An arginine, flanked by a serine and a proline, sits in a loop of an archaeal protein containing a fumarylacetoacetase-like C-terminal domain. That protein was the target for a helical minibinder of 70 residues. All structures and binding outcomes described here came from computational prediction, and none was measured in an experiment.

Target sequence: MPPGKIVCIGQNYRVHAKELNSQAPEEPMIFLKPSSALIGDGEDIVAGDVGRVDHEVELALIIGQTTRNVPEEEALGRVSHVAVFNDVTARDMQNTARRAGNPWTLSKSMDTFAPMSRPVPLASVEDVHQLELVLTVNGEVRQRGNTADMVFPPERLISYISRYMTLEEGDIIATGTPEGVSALRDGDLVVASIPGVGSVRNRFRRT

Starting binder sequence: SAAFYFLFTYQIRVAALPPEEREAAKDRWKAEARRRFSPEEFAELNRQMDEEYDALARPQRRKEARERRR

A model of the two together, with the target as the first chain:
């Protein structure tokens, strides 16, 4: 069965947090991707005439049990697995929607716009708060970050989201992306990786 | 893809079971995968299901290895 929902977080990493912290938003933006966007390792990211398409490496948390109104100190106990996620985005469409105050649904939700690695048990990960995120395009590093730099750490994200919606077994929380997002070109090979968790590799194809 | 969703569901459901029930569950999922998918897809799913099963048997291996070195 596909997951019921993919809950995604915008703006969950600070660029030079000390330099930007004075104006940081009190909470990250929440949006959804449909499960129909999911692809695995080795499948193609496919986009038509939708403008610029960007990659976004993220840590994904997979919910292992029904969760509602969970306090932060209990939140990680509700996660069964983690994975590497690529929050693929039609950036021009997203920017147009953002300027108009409109939802990001079209820019985030196209088929193939949610590559994800095979999940691994949370218990197999030494510390979910100290994971390096790396994304390469054609072997060149474009994004590099660390989950230690999240504005909202995993526990707080789960607790926050669970106040508004019931999280169910198999639901995915894509926890935001660090700096370094960039445009993909036809034929690019994208590899998103988190050491200790896994990797997902996808060729980008423009049609 | 159907194979991606199949493996995803397997991983979540087997991890939720008591350890003593997991091997029988793995065998049932493999039988279903053999019926639903091509021989090529099944071969890959079969390998991946074994890897997930083995990972569940050895949680916190890094912590345990560190503790033993002391």
């Amino acid at each position: 069965m596909p997951p019921g929902k993919i809950v995604c977080i915008g703006q969950n990493y600070r660029v030079h947090a000390k330099e930007l912290n004075s104006q940081a938003p009190e909470e990250p933006m929440i949006f959804l991707k449909p499960s129909s966007a999911l692809i695995g390792d080795g499948e193609d990211i496919v986009a038509g005439d939708v403008g610029r398409v960007d990659h976004e490496v993220e840590l994904a948390l997979i919910i292992g049990q029904t969760t509602r109104n969970v306090p932060e100190e209990e939140a990680l106990g509700r996660v069964s697995h983690v994975a590497v996620f690529n929050d693929v985005t039609a950036r021009d469409m997203q920017n147009t929607a953002r300027r108009a105050g409109n939802p990001w649904t079209l820019s985030k939700s196209m088929d193939t716009f949610a590559p994800m690695s095979r999940p691994v048990p949370l218990a197999s990960v030494e510390d979910v708060h100290q994971l390096e995120l790396v994304l390469t395009v054609n072997g060149e590093v474009r994004q590099r970050g660390n989950t230690a730099d999240m504005v909202f750490p995993p526990e707080r994200l789960i607790s926050y989201i669970s106040r508004y919606m019931t999280l169910e077994e198999g639901d995915i929380i894509a926890t935001g992306t660090p700096e370094g997002v960039s445009a993909l070109r036809d034929g690019d090979l994208v590899v998103a990786s988190i050491p200790g968790v896994g990797s997902v590799r996808n060729r980008f194809r423009r049609t | 893809s159907a194979a991606f969703y199949f493996l995803f569901t397997y991983q979540i459901r087997v991890a939720a079971l008591p350890p003593e029930e997991r091997e029988a569950a793995k065998d049932r999922w493999k039988a279903e995968a053999r019926r639903r998918f091509s021989p090529e897809e099944f071969a890959e799913l079969n390998r991946q299901m074994d890897e997930e099963y083995d990972a569940l048997a050895r949680p916190q291996r890094r912590k345990e290895a560190r503790e033993r070195r002391r």

In the starting model, the binder's first helix laid Phe4, Tyr5, Phe8 and Ile12 against a largely nonpolar stretch of the target. The arginine, target Arg118, touched Leu7 of that helix and formed a salt bridge with Glu51 of the third. Each variant was compared with the baseline, the best design up to that point, which at first was the starting sequence.

Relative to the baseline, F4V and Y5N together made the predicted interaction with the target weaker. Binder Phe4 had rested on target Leu38, Ile39, Gly40 and Met116, while Tyr5 had met the target's Pro2, Pro3 and Leu38 and hydrogen-bonded to its Ser35 backbone. The variant could not be placed reliably. Replacing both rings with short side chains plausibly removed too much contact surface, although the cost could not be divided between them. Neither substitution was kept.

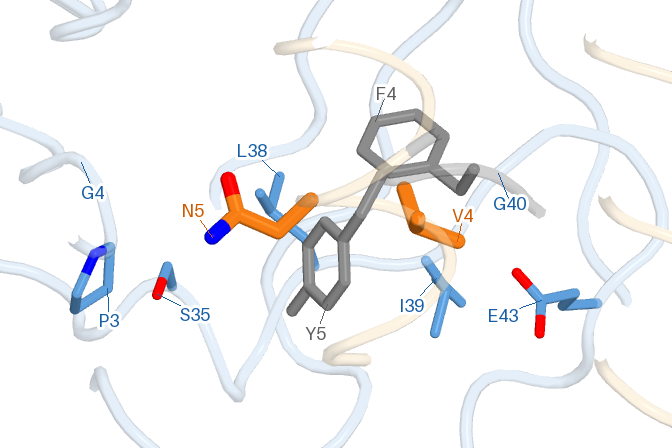
F4V and Y5N near target Pro3, Ser35, Leu38 and Ile39, with old side chains in gray, new ones in orange and target residues in blue. Dashes in these pictures mark polar contacts in a single prediction; a bond that most other predictions lack is treated as absent in the text.

F4K alone was predicted to be detrimental to binding. It left no trustworthy model of the complex and was discarded. Lysine is long enough to reach a neighboring surface, but its flexible chain and charged tip probably made a poor replacement for a flat ring beside the target's Leu38, Ile39 and Met116.

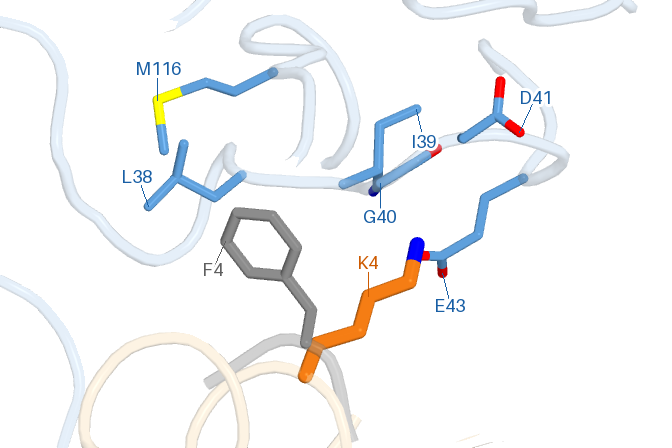
F4K, overlaid on the baseline pose, near target Leu38, Ile39, Gly40 and Met116.

With L56S, the binder was expected to bind about as before. Leu56, in the third helix, had only grazed target Pro121, and serine made no lasting contact, so there was apparently little to lose. The salt bridge from binder Arg13 to target Glu169 also disappeared in this model. The baseline retained leucine.

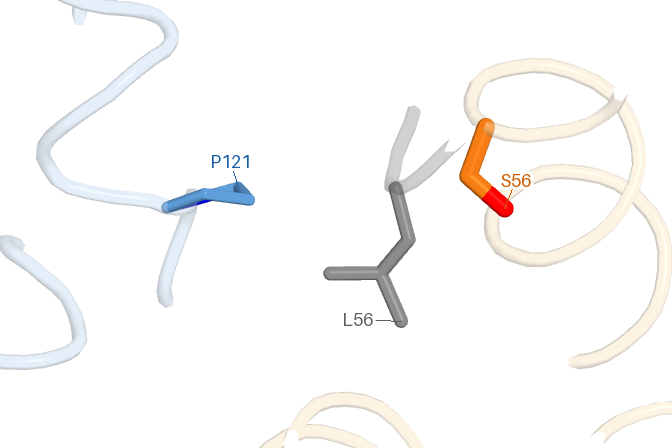
L56S beside target Pro121.

For the binder carrying R13Y, the computed association was on par with the baseline. Tyrosine gave up the salt bridge to target Glu169 and found no stable partner of its own. This agreed with the previous variant in suggesting that the charge pair contributed little, as is common when water competes for both charges. Arg13 stayed.

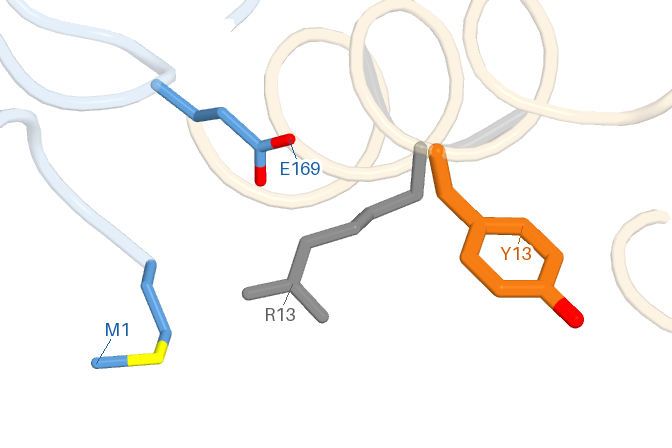
R13Y with target Met1 and Glu169.

The predicted effect of F8Y on binding was favorable. Binder Phe8 had nestled among target Pro3, Ile62, Met116, Pro119, Gly170 and Ile172. Tyrosine preserved all these contacts and added a hydrogen bond to the Gly170 backbone. The likely explanation was that the same ring still filled the nonpolar pocket while its new hydroxyl found a polar partner. Nearby contacts shifted too: binder Tyr5 exchanged target Leu38 for Met1, Gln11 replaced Ile12 against target His81, and Arg13 leaned on target Glu169. This variant became the baseline.

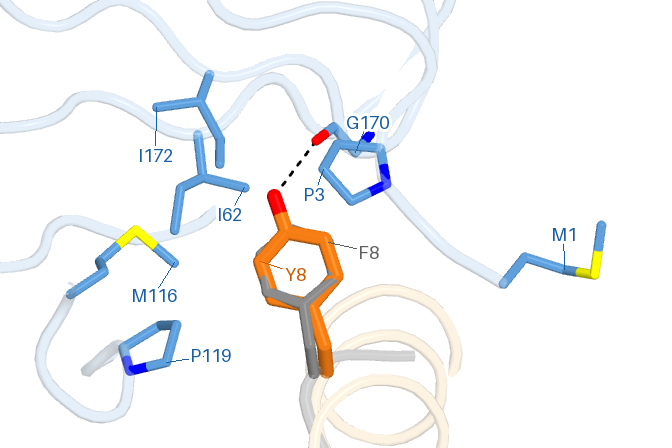
F8Y among target Pro3, Ile62, Met116, Pro119, Gly170 and Ile172.

Y8W combined with I12R made the modelled interaction much weaker. Binder Ile12, one helical turn from Tyr8, had contacted target Ile62 and Glu169, but the variant had no dependable binding geometry. Tryptophan may have been too bulky for the pocket, or arginine may have brought a charge too close to target Ile62, despite the glutamate nearby. Either could account for the result, and both were dropped.

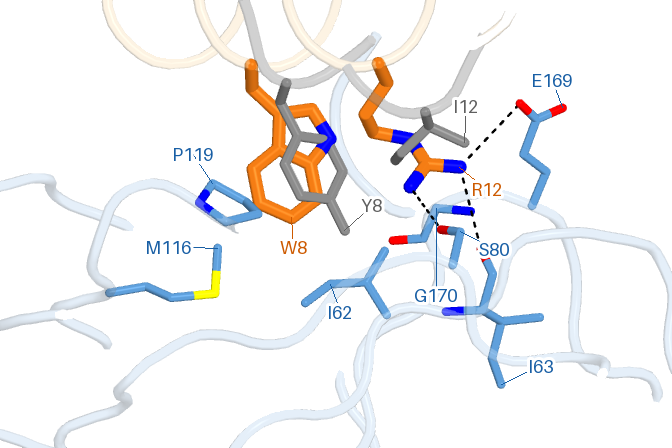
Y8W and I12R near target Ile62, Met116, Pro119, Glu169 and Gly170.

Y8K was predicted to be severely detrimental to binding. The baseline's well-seated ring gave way to a complex that could not be modelled with confidence. Burying a lysine among the target's prolines, isoleucines and methionine would mean stripping water from its charge, and a backbone hydrogen bond would be unlikely to repay that cost. Tyr8 was retained.

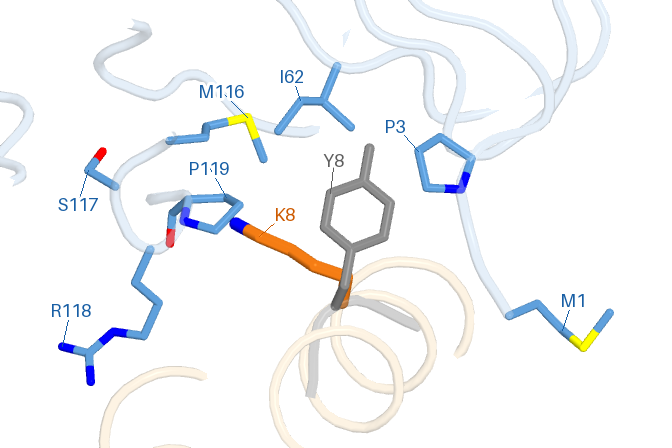
Y8K, overlaid on the baseline pose, near target Pro3, Ile62, Met116 and Pro119.

With Y8I and Q48I, the binder was expected to bind far less avidly. Gln48, in the third helix, had only brushed target Arg118, whereas Tyr8 had been deeply engaged, and the variant had no reliable placement. Isoleucine at position 8 was the more natural suspect, since it is shorter than tyrosine and cannot supply its hydrogen bond. A contribution from Q48I could not be excluded, and the baseline took neither.

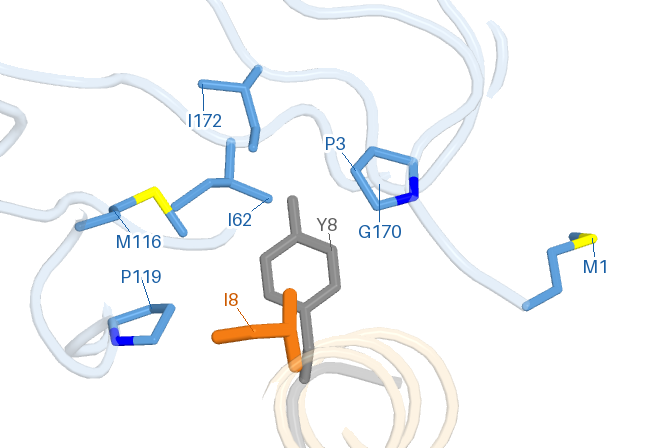
The Y8I substitution of this pair, with target Pro3, Ile62, Met116, Gly170 and Ile172.

For the binder carrying F4G and A55L, the predicted association was strongly disfavored. In the current baseline, Phe4 made only light contact with target Gly40 and Met116, and Ala55 lay against target Pro121. No credible complex emerged. The loss of such light Phe4 contacts hardly explained so large a drop, but glycine also tends to destabilize helices, and leucine might have crowded the proline. The pair was set aside.

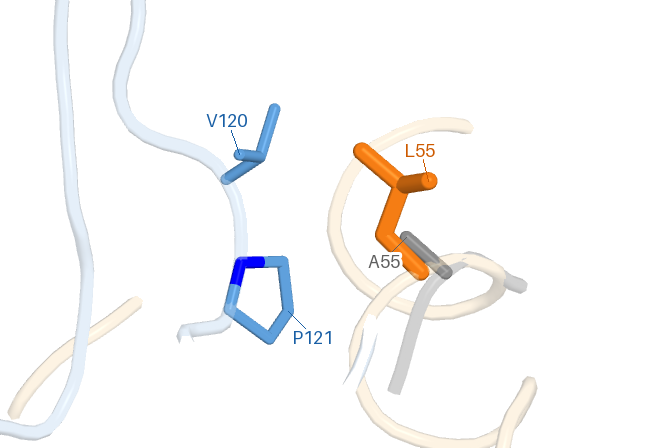
The A55L substitution of this pair, overlaid on the baseline pose, beside target Val120 and Pro121.

The computed effect of Y5F with I12R was highly detrimental. Binder Tyr5 had covered target Met1, Pro2 and Pro3 and hydrogen-bonded to the Ser35 backbone, and Ile12 had met target Ile62 and Glu169. The variant's position on the target was uncertain. Phenylalanine lacks the hydroxyl presumably responsible for that bond, but I12R had now appeared in two heavily penalized variants and could have been the shared cause. Neither substitution was tested alone or carried forward.

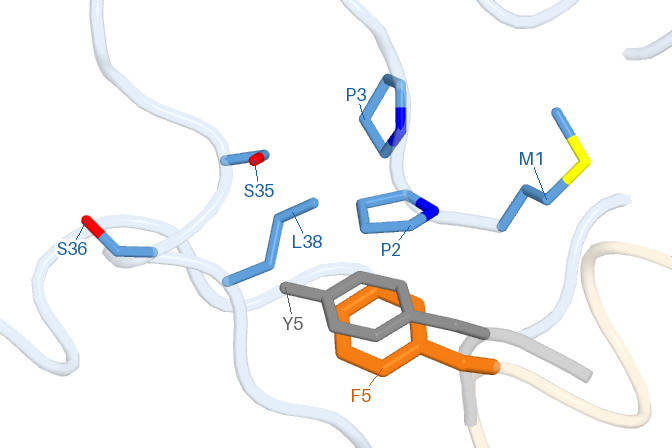
The Y5F substitution of this pair, with target Met1, Pro2, Pro3 and Ser35.

Relative to the baseline, Q48M made the predicted interaction stronger. Where binder Gln48 had scarcely reached target Arg118, methionine settled against it. Arginine offers a hydrocarbon stem and a flat guanidinium face as well as a charge, and a flexible, unbranched nonpolar side chain probably suited those surfaces. Met48 joined Tyr8 in the new baseline.

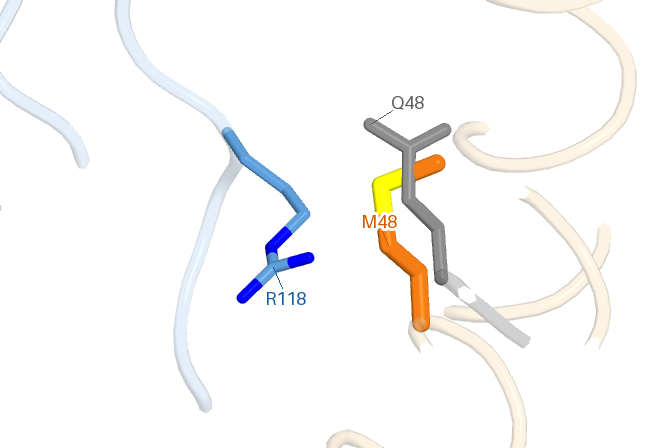
Q48M beside target Arg118.

Q11L together with L56M was predicted to be very detrimental to binding. Binder Gln11 had contacted target His81 and Pro119 and hydrogen-bonded to the Pro119 backbone, while Leu56 now rested on target Pro121. The variant yielded no convincing arrangement. A leucine side chain cannot form hydrogen bonds, and position 56 had earlier tolerated serine, so suspicion fell mainly on Q11L, though this remained an inference. Both were rejected.

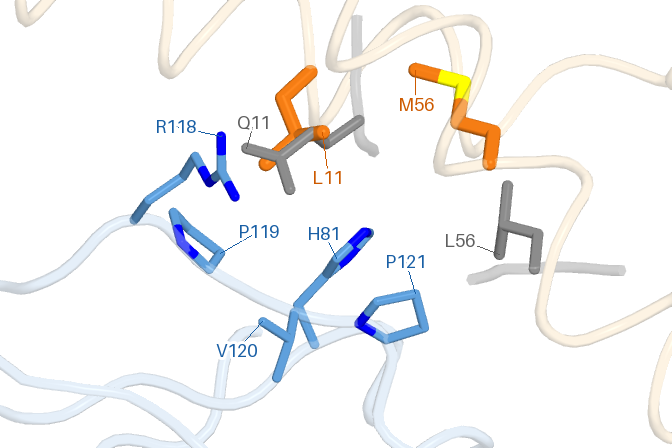
Q11L and L56M near target His81, Pro119 and Pro121.

With Y8H, the binder was expected to bind much less avidly. In this baseline, Tyr8 touched target Ile62, Pro119 and Gly170 and kept its backbone hydrogen bond, whereas the histidine variant could not be positioned with confidence. Histidine is aromatic and can donate a hydrogen bond, but it is smaller and more polar, so it probably neither filled the pocket nor reached Gly170. Tyrosine remained.

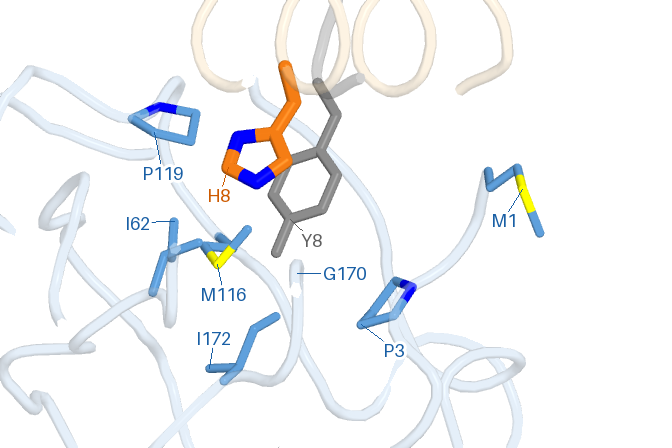
Y8H, overlaid on the baseline pose, near target Ile62, Met116, Pro119 and Gly170.

For the binder carrying E51Q, the modelled association was comparable to the baseline. The salt bridge to target Arg118 became a hydrogen bond. Binder Arg47 also ceased to lie near that like-charged residue, and binder Tyr5 gained a backbone hydrogen bond with target Met1. These changes may have balanced out, or a neutral polar partner may simply have sufficed. Glu51 was kept.

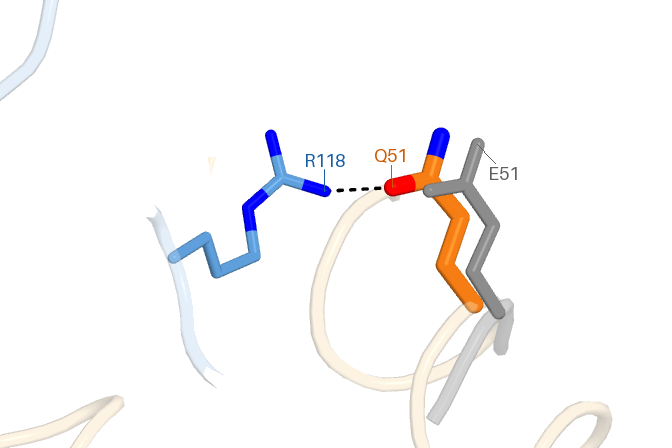
E51Q beside target Arg118.

The predicted effect of R13K with P59L was favorable. Binder Lys13 preserved arginine's contact and salt bridge with target Glu169. Pro59 had touched only target Ala123, whereas Leu59 spread across Pro121, Ala123 and Ser124. Elsewhere, binder Phe4 regained contact with target Leu38 and Gly40, while Tyr5 lost target Met1 and Ala55 lost target Pro121. Leucine's broader contact and better fit to a helix offered a plausible explanation, but no variant separated it from R13K. Both entered the baseline.

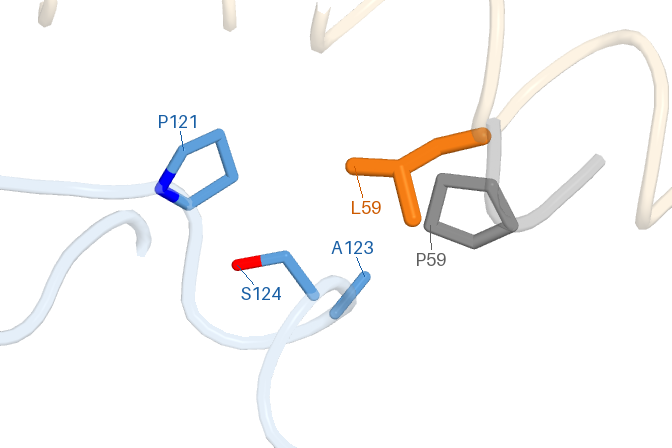
The P59L substitution of this pair, with target Pro121, Ala123 and Ser124.

Relative to that baseline, E52D made the predicted interaction far weaker. Binder Glu52 had hydrogen-bonded to target His81, but aspartate held no persistent contact with the target, and a new contact between binder Phe4 and target Ile39 did not compensate. Aspartate has the same charge on a chain one methylene shorter, so reach probably mattered, perhaps along with its lower helix propensity. The substitution was not adopted.

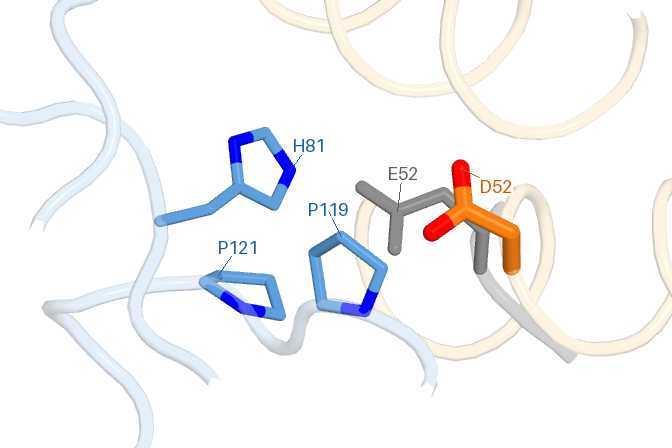
E52D near target His81, Pro119 and Pro121.

The best design overall therefore carried F8Y, R13K, Q48M and P59L. It had a confidently modelled interface and was predicted to bind far better than the starting design.

Final binder sequence: SAAFYFLYTYQIKVAALPPEEREAAKDRWKAEARRRFSPEEFAELNRMMDEEYDALARLQRRKEARERRR

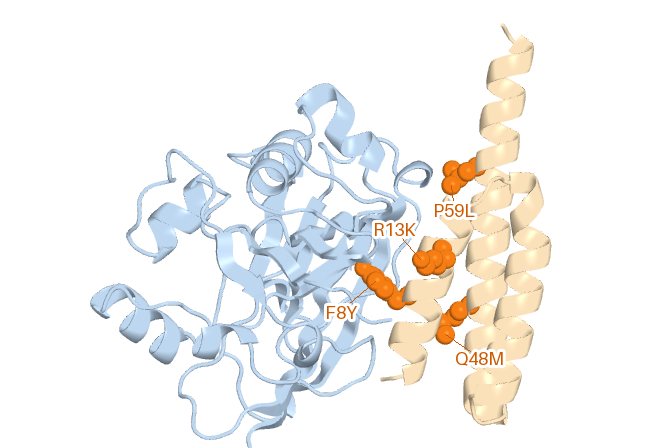
The final complex, with the target in pale blue, the binder in pale orange and the side chains that differ from the start as orange spheres.

Against this target, the predictions favored above all a tyrosine at binder position 8, filling the pocket around target Ile62, Met116, Pro119 and Ile172 and hydrogen-bonding to the Gly170 backbone. Phenylalanine did less well there, lysine and histidine did far worse, and tryptophan and isoleucine appeared only in poorly performing pairs. Along the same helix, the models favored phenylalanine over lysine at position 4. They also supported retaining Tyr5, Gln11 and Ile12, although that evidence came solely from paired substitutions.

In the third helix, the predictions favored methionine at position 48 against target Arg118, a full-length glutamate at position 52 to reach target His81 and, less certainly, leucine at position 59 across target Pro121, Ala123 and Ser124. The salt bridges from binder positions 13 and 51 each appeared dispensable. The changes to avoid, by these predictions, were placing charge against the nonpolar surface, shrinking the aromatic side chains and shortening a side chain that had to reach a hydrogen-bonding partner.